# Fitting a minibinder to a loop and strand edge of a halobacterial protein

A leucine on a loop, just ahead of an exposed strand edge, was the landmark of this site on the Halobacterial output domain-containing protein, from Halobacteria.

Target sequence: MGTRVHLDDWDAVREQLRRFGESGDVTADGERIRVEFGSAHVDVSRTGRVSTGMPLHDFEQDEPVDLVVDHESGSLTVEGDDVSYTFRRPGG

Starting 65-residue minibinder: SRLKRELKVLKKGAELLNKKKGIKIKIDEDSEEEAKEYGKAAEEELKQVKEILKKNGIDLKELEQ

Structure prediction before any mutation:
Amino acid sequence: MGTRVHLDDWDAVREQLRRFGESGDVTADGERIRVEFGSAHVDVSRTGRVSTGMPLHDFEQDEPVDLVVDHESGSLTVEGDDVSYTFRRPGG
Amino acid sequence: SRLKRELKVLKKGAELLNKKKGIKIKIDEDSEEEAKEYGKAAEEELKQVKEILKKNGIDLKELEQ
Repeated sequence: MGTRVHLDDWDAVREQLRRFGESGDVTADGERIRVEFGSAHVDVSRTGRVSTGMPLHDFEQDEPVDLVVDHESGSLTVEGDDVSYTFRRPGG
Repeated sequence: SRLKRELKVLKKGAELLNKKKGIKIKIDEDSEEEAKEYGKAAEEELKQVKEILKKNGIDLKELEQ
């Protein structure tokens, strides 16, 4: 079970991503948050852009979406009308 | 190698998806050595990419030929 936040709720997004990234490196300013776990990363902007990087692929979504953050499983899911994409935190 | 062929097919599929507004996937076929180091995690990564492509109407079997 995860916590669902909408990208329009920037304070909620910040809280969830900082917690999600505690095992990694979190870089943030007022416009974007980046979480890195070695060769993997998640980058979320206040404008609603979500991008991820993994060893074999990068993913990017420019339209407003929901994020579902499950700290127990170490997953962050980007949900839009045409996509459900899950980023899994290395190491759990 | 089988992985390299699979990455090439997925790259073609991702390029077709990228013409769809708002969703972009980029495949790095040159990262196969790094992928071997990741093993099972790499397979799960590619499985999700395949599922997204299929859900958006891209027929990967047609691209293999």

That leucine, target Leu56, lay against binder Leu7, Ala35, Glu45 and Leu46. The binder's strand paired with the backbone of target Asp58 and Glu60, while its third helix ran past target His57 and Tyr85. All structures and outcomes here came from computational prediction, with nothing measured in an assay.

## The paired strand and the packing around target Leu56

Trial 1 combined L7E, K21Q, G22A and K26R, and predicted affinity fell sharply. The binder could no longer be placed reliably. A charge where Leu7 had touched target Leu56 may have been costly, as may a methyl at loop residue Gly22, whose backbone had bonded to target Asp62.

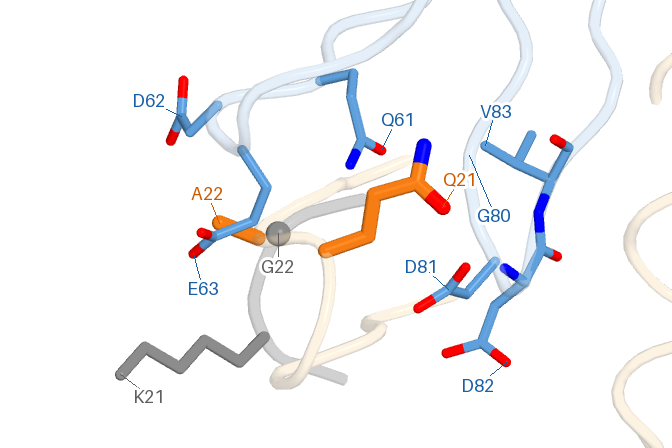
K21Q and G22A laid onto the earlier pose, with old side chains gray, new ones orange, and target residues including Asp62, Glu63 and Asp82 blue. Dashes in these pictures mark polar contacts in a single prediction; some don't hold up in repeat predictions, and the text doesn't count them.

G22Y, K26Y, L46F and V49N, in trial 2, were expected to reduce affinity greatly. No dependable pose emerged. In the third helix, Leu46 and Val49 had rested on target Leu56 and His57, so extra bulk and polarity could have spoiled that fit, though either tyrosine might also have contributed.

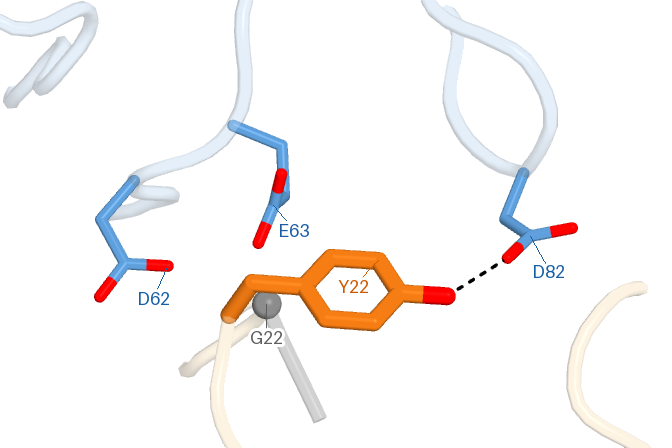
G22Y beside target Asp62, Glu63 and Asp82.

Trial 3 made L7R, A35V, E45P and I52V, bringing a large drop in predicted affinity. All four altered helix residues that had touched the target, and the pose became uncertain. Proline was a plausible culprit, since it disrupts helices and cannot reproduce the hydrogen bonds from Glu45 to target Leu56 and His57.

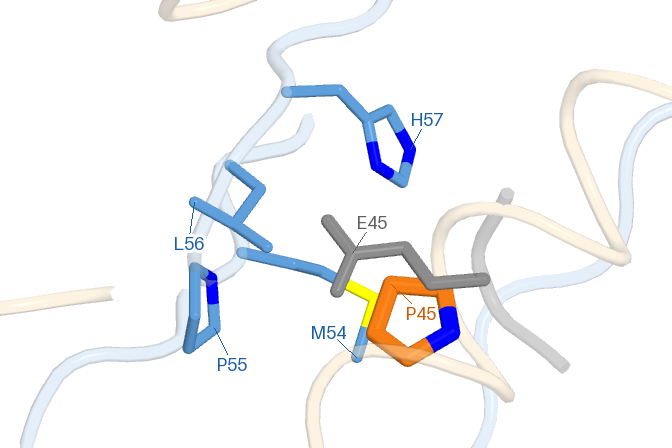
E45P next to target Met54, Pro55, Leu56 and His57.

With K24V alone in trial 4, predicted affinity was essentially unchanged, and the change was not kept. Valine preserved this strand position's backbone hydrogen bond to target Glu60, which needs no particular side chain. Nearby, binder Gly22 and Ile23 lost contacts while Lys21 reached target Asp82.

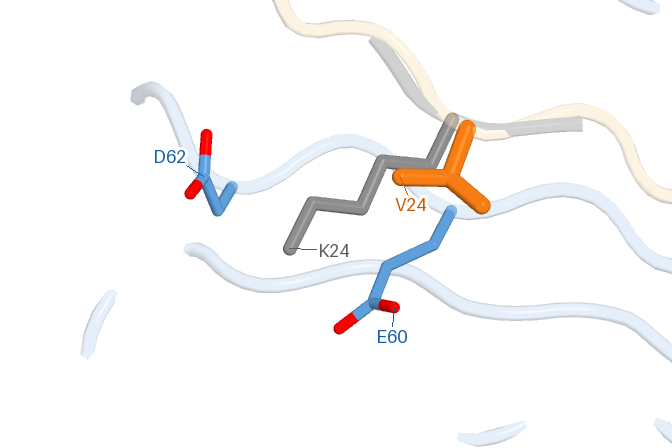
K24V near target Glu60 and Asp62.

Trial 5, L7V, was expected to reduce affinity. Leucine had reached from the first helix to target Leu56. Valine is shorter and less comfortable in a helix, but without a trustworthy pose either explanation remained a guess.

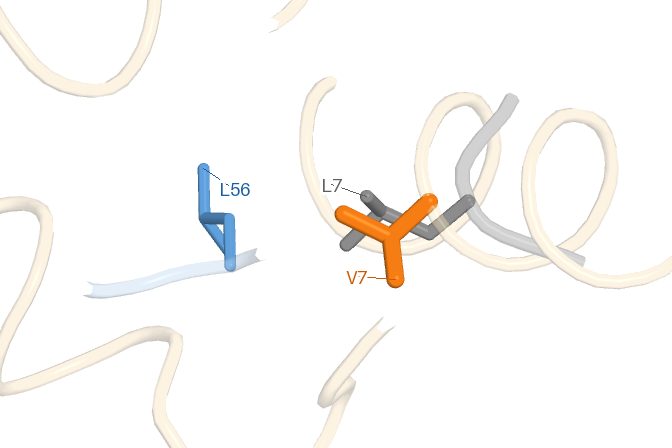
L7V with target Leu56.

K20Y, I23N, K24T and E45I followed in trial 6, and predicted affinity fell steeply. The complex had no well-defined arrangement. The changes removed both the loop lysine's salt bridge to target Asp82 and the hydrogen-bonding carboxylate of Glu45, so lost polar pairing was a reasonable suspicion.

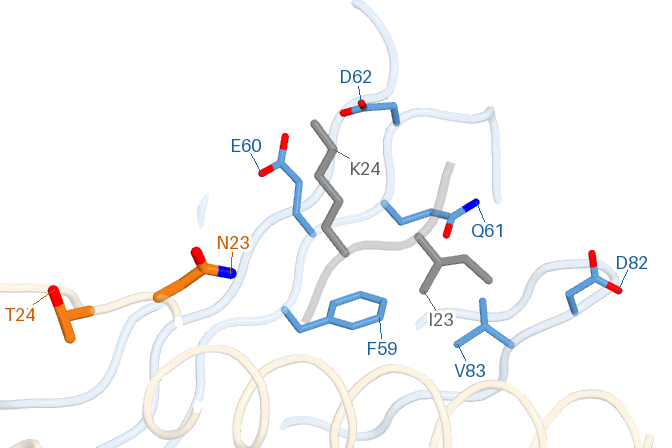
I23N and K24T laid onto the earlier pose, near target Phe59, Glu60, Gln61 and Asp82.

Trial 7 introduced L46T, which lowered predicted affinity. Leucine in the third helix had nestled against target Leu56, whereas threonine only grazed it. A small polar side chain probably covered that hydrophobic residue poorly. The starting design remained the running best.

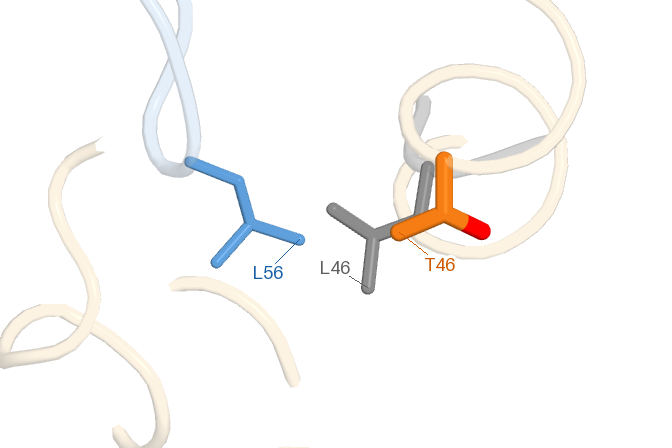
L46T facing target Leu56.

## Side chains around target His57 and Asp58

In trial 8, D28H was expected to enhance affinity greatly. Aspartate, in the loop after the binder's strand, had offered only a backbone hydrogen bond to target Leu56. Histidine kept it, lay against target Leu56, His57 and Asp58, and hydrogen-bonded to Asp58. Replacing a negative charge near that acid with a ring able to donate a hydrogen bond likely explained the gain. This became the running best.

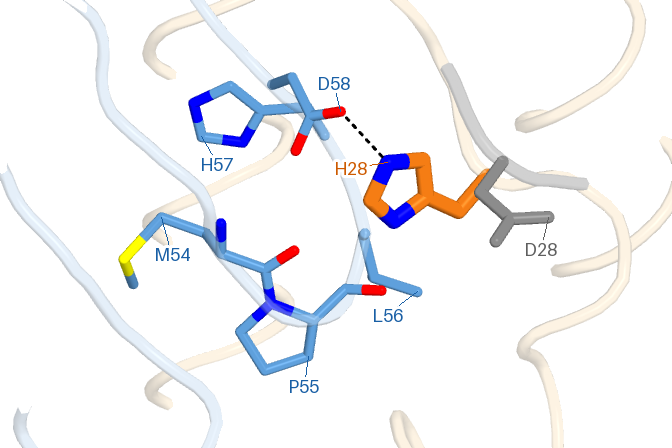
D28H alongside target Leu56, His57 and Asp58.

Trial 9 applied K26N, H28V, S31E and Q48K to that design, and predicted affinity dropped a long way. Positions 26 and 28 kept their backbone bonds, but Val28 lost histidine's contacts with target His57 and Asp58. In the third helix, Gln48 had touched target Tyr85 and bonded to the Thr86 backbone; lysine instead sat near the like charge of target Arg88. Both losses could have mattered.

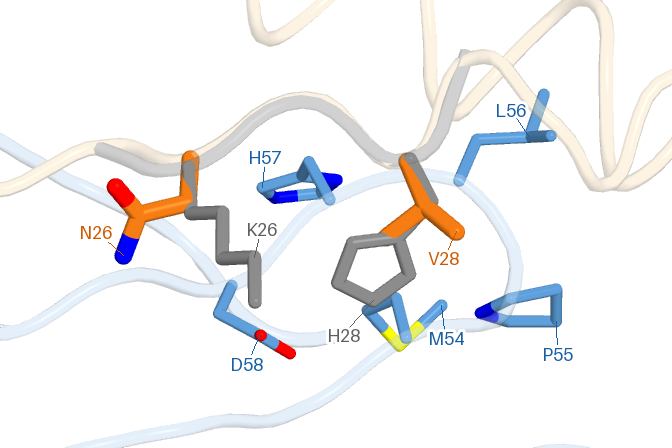
H28V and K26N along target Leu56, His57 and Asp58.

E45R, the sole change in trial 10, sent predicted affinity sharply down. Glu45 had tucked against target Met54, Leu56 and His57, hydrogen-bonding to the backbone of the latter two and to the histidine side chain. Arginine gave no credible pose, suggesting that a long, positive donor could not replace this acceptor.

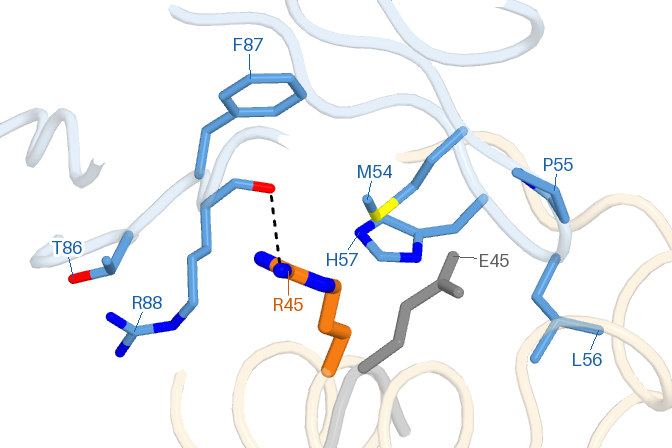
E45R among target Met54, Leu56, His57 and Arg88.

Trial 11, E45A, was also expected to reduce affinity greatly. Alanine merely brushed target Met54 and His57 and made none of glutamate's hydrogen bonds. Binder Lys24 gained a salt bridge to target Asp62, while some other contacts disappeared. Since alanine adds neither bulk nor charge, the result implied that glutamate's own interactions were valuable.

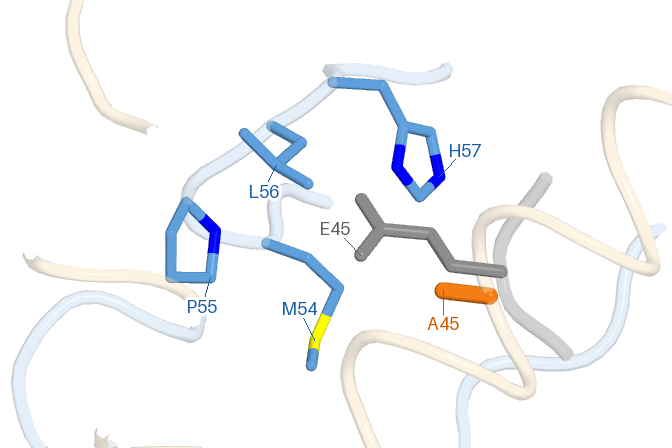
E45A beside target Met54, Leu56 and His57.

Under I25R, H28N, E44Q and I52L in trial 12, predicted affinity fell. The binder shifted, with Arg25 on its strand meeting target His57, Phe59 and Tyr85, and Gln44 meeting target Arg88. Asn28 still bonded to target Asp58 but packed less broadly than histidine. Leu52 had no lasting contact, and Glu45 lost its bond to the target Leu56 backbone. The new contacts apparently did not repay those losses.

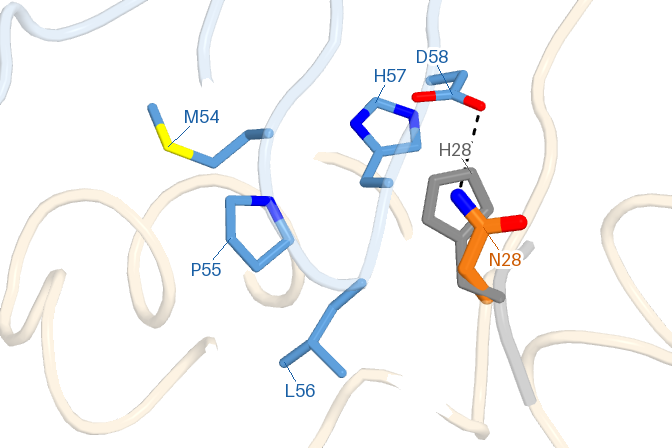
H28N near target Leu56, His57 and Asp58.

Trial 13 brought together H28D, E34K, E45K and V49I, with a large fall in predicted affinity. No reliable placement was found. Undoing the histidine and reversing the charge at position 45 offered likely reasons, leaving the effects of Lys34 and Ile49 unknown.

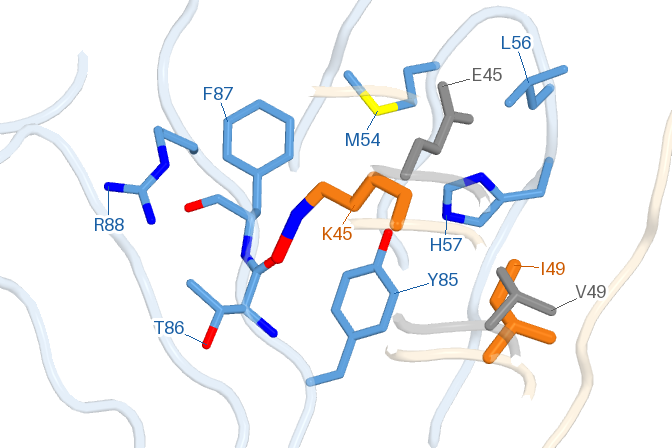
E45K and V49I with target Leu56, His57, Tyr85 and Arg88.

## From target Phe59 and Tyr85 back to Pro55

I23T, K26T, E51K and I52V made up trial 14, and predicted affinity rose. On the strand, Ile23 had touched target Asp82; threonine instead met target Phe59 and hydrogen-bonded to Gln61, a mixed surface suited to its methyl and hydroxyl. Thr26 kept the backbone pairing with target Asp58.

In the third helix, Lys51 reached target Ser84, where glutamate had made no steady contact. Val52 retained target Tyr85 but gave up Val83, which binder Lys55 now touched. No single change could be credited, and all four joined His28 in the running best.

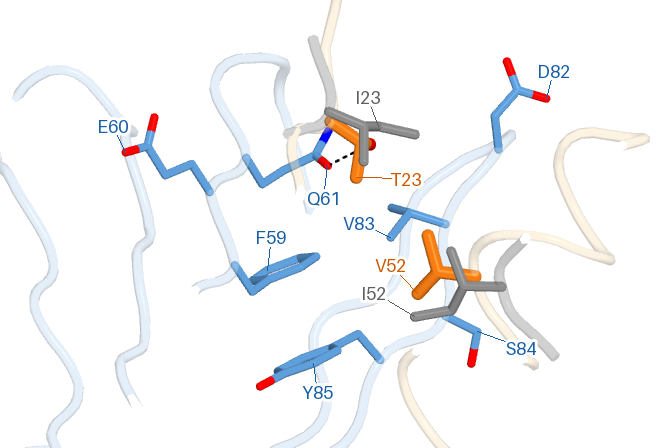
I23T and I52V with target Phe59, Gln61, Val83 and Tyr85.

Trial 15 comprised K24H, E45M, Q48L and V52I, together expected to reduce affinity greatly. Met45 lay against target His57, Phe59 and Tyr85, and Leu48 against target Val83 and Tyr85, but both positions lost their hydrogen bonds. His24 added contact with target Glu60, while binder Leu46, Val49 and Ile52 slipped from their partners. Hydrophobic packing seemed a poor substitute for the polar anchors.

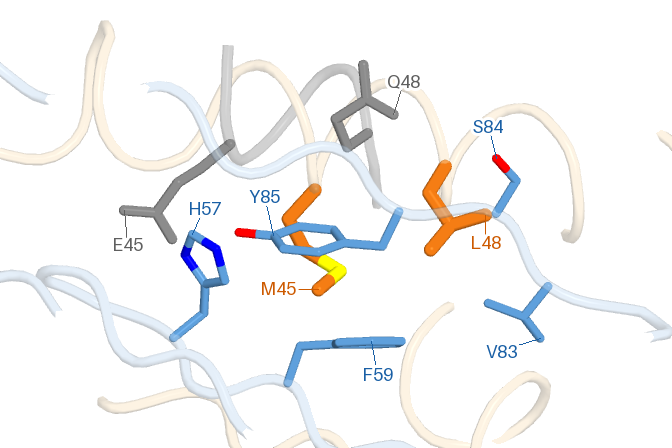
E45M and Q48L near target His57, Phe59 and Tyr85, with the old binder laid onto the new pose.

After S31A in trial 16, predicted affinity held about level. The loop serine's hydrogen bond to the target Pro55 backbone gave way to a glancing contact, and binder Leu7 picked up target Leu56. That bond appeared dispensable, but the change was not carried forward.

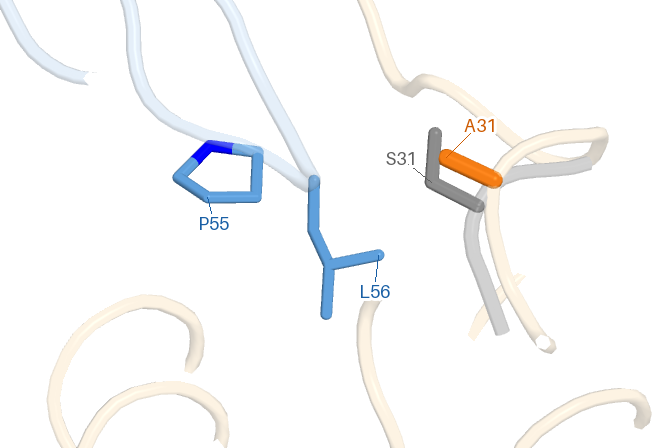
S31A next to target Pro55 and Leu56.

## The whole interface

The best design overall came from trial 14 and carried I23T, K26T, D28H, E51K and I52V. Its interface was modelled with confidence, and its predicted affinity was far above that of the start.

Final sequence: SRLKRELKVLKKGAELLNKKKGTKITIHEDSEEEAKEYGKAAEEELKQVKKVLKKNGIDLKELEQ

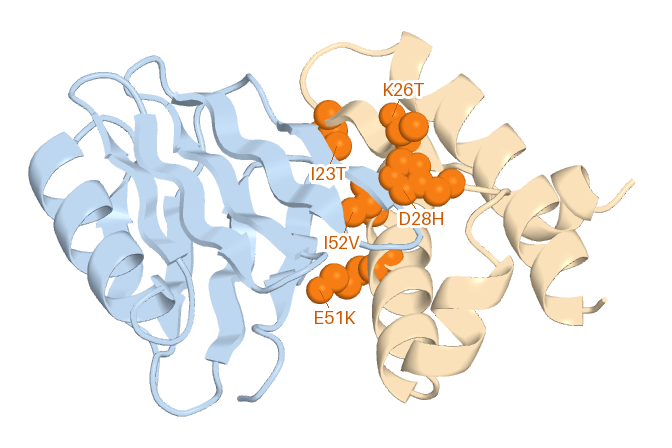
The final complex, with the target pale blue, the binder pale orange, and side chains that differ from the start as orange spheres.

The predictions favored a binder strand paired with target Asp58 and Glu60, backed by well-placed polar side chains. The clearest preferences were histidine at binder position 28, for packing and a hydrogen bond to target Asp58, and glutamate at 45, for hydrogen bonds to target Leu56 and His57. Leucines at 7 and 46 fared better near target Leu56 than the shorter residues tried, while positions 24 and 31 tolerated valine and alanine, respectively.

Support for binder Gln48 against the target Thr86 backbone, and for Thr23, Thr26, Lys51 and Val52, came only from grouped changes. The predictions argued against an acid at binder position 28, trimming the leucines around target Leu56, and above all replacing Glu45, since every design that did so fell far in predicted affinity.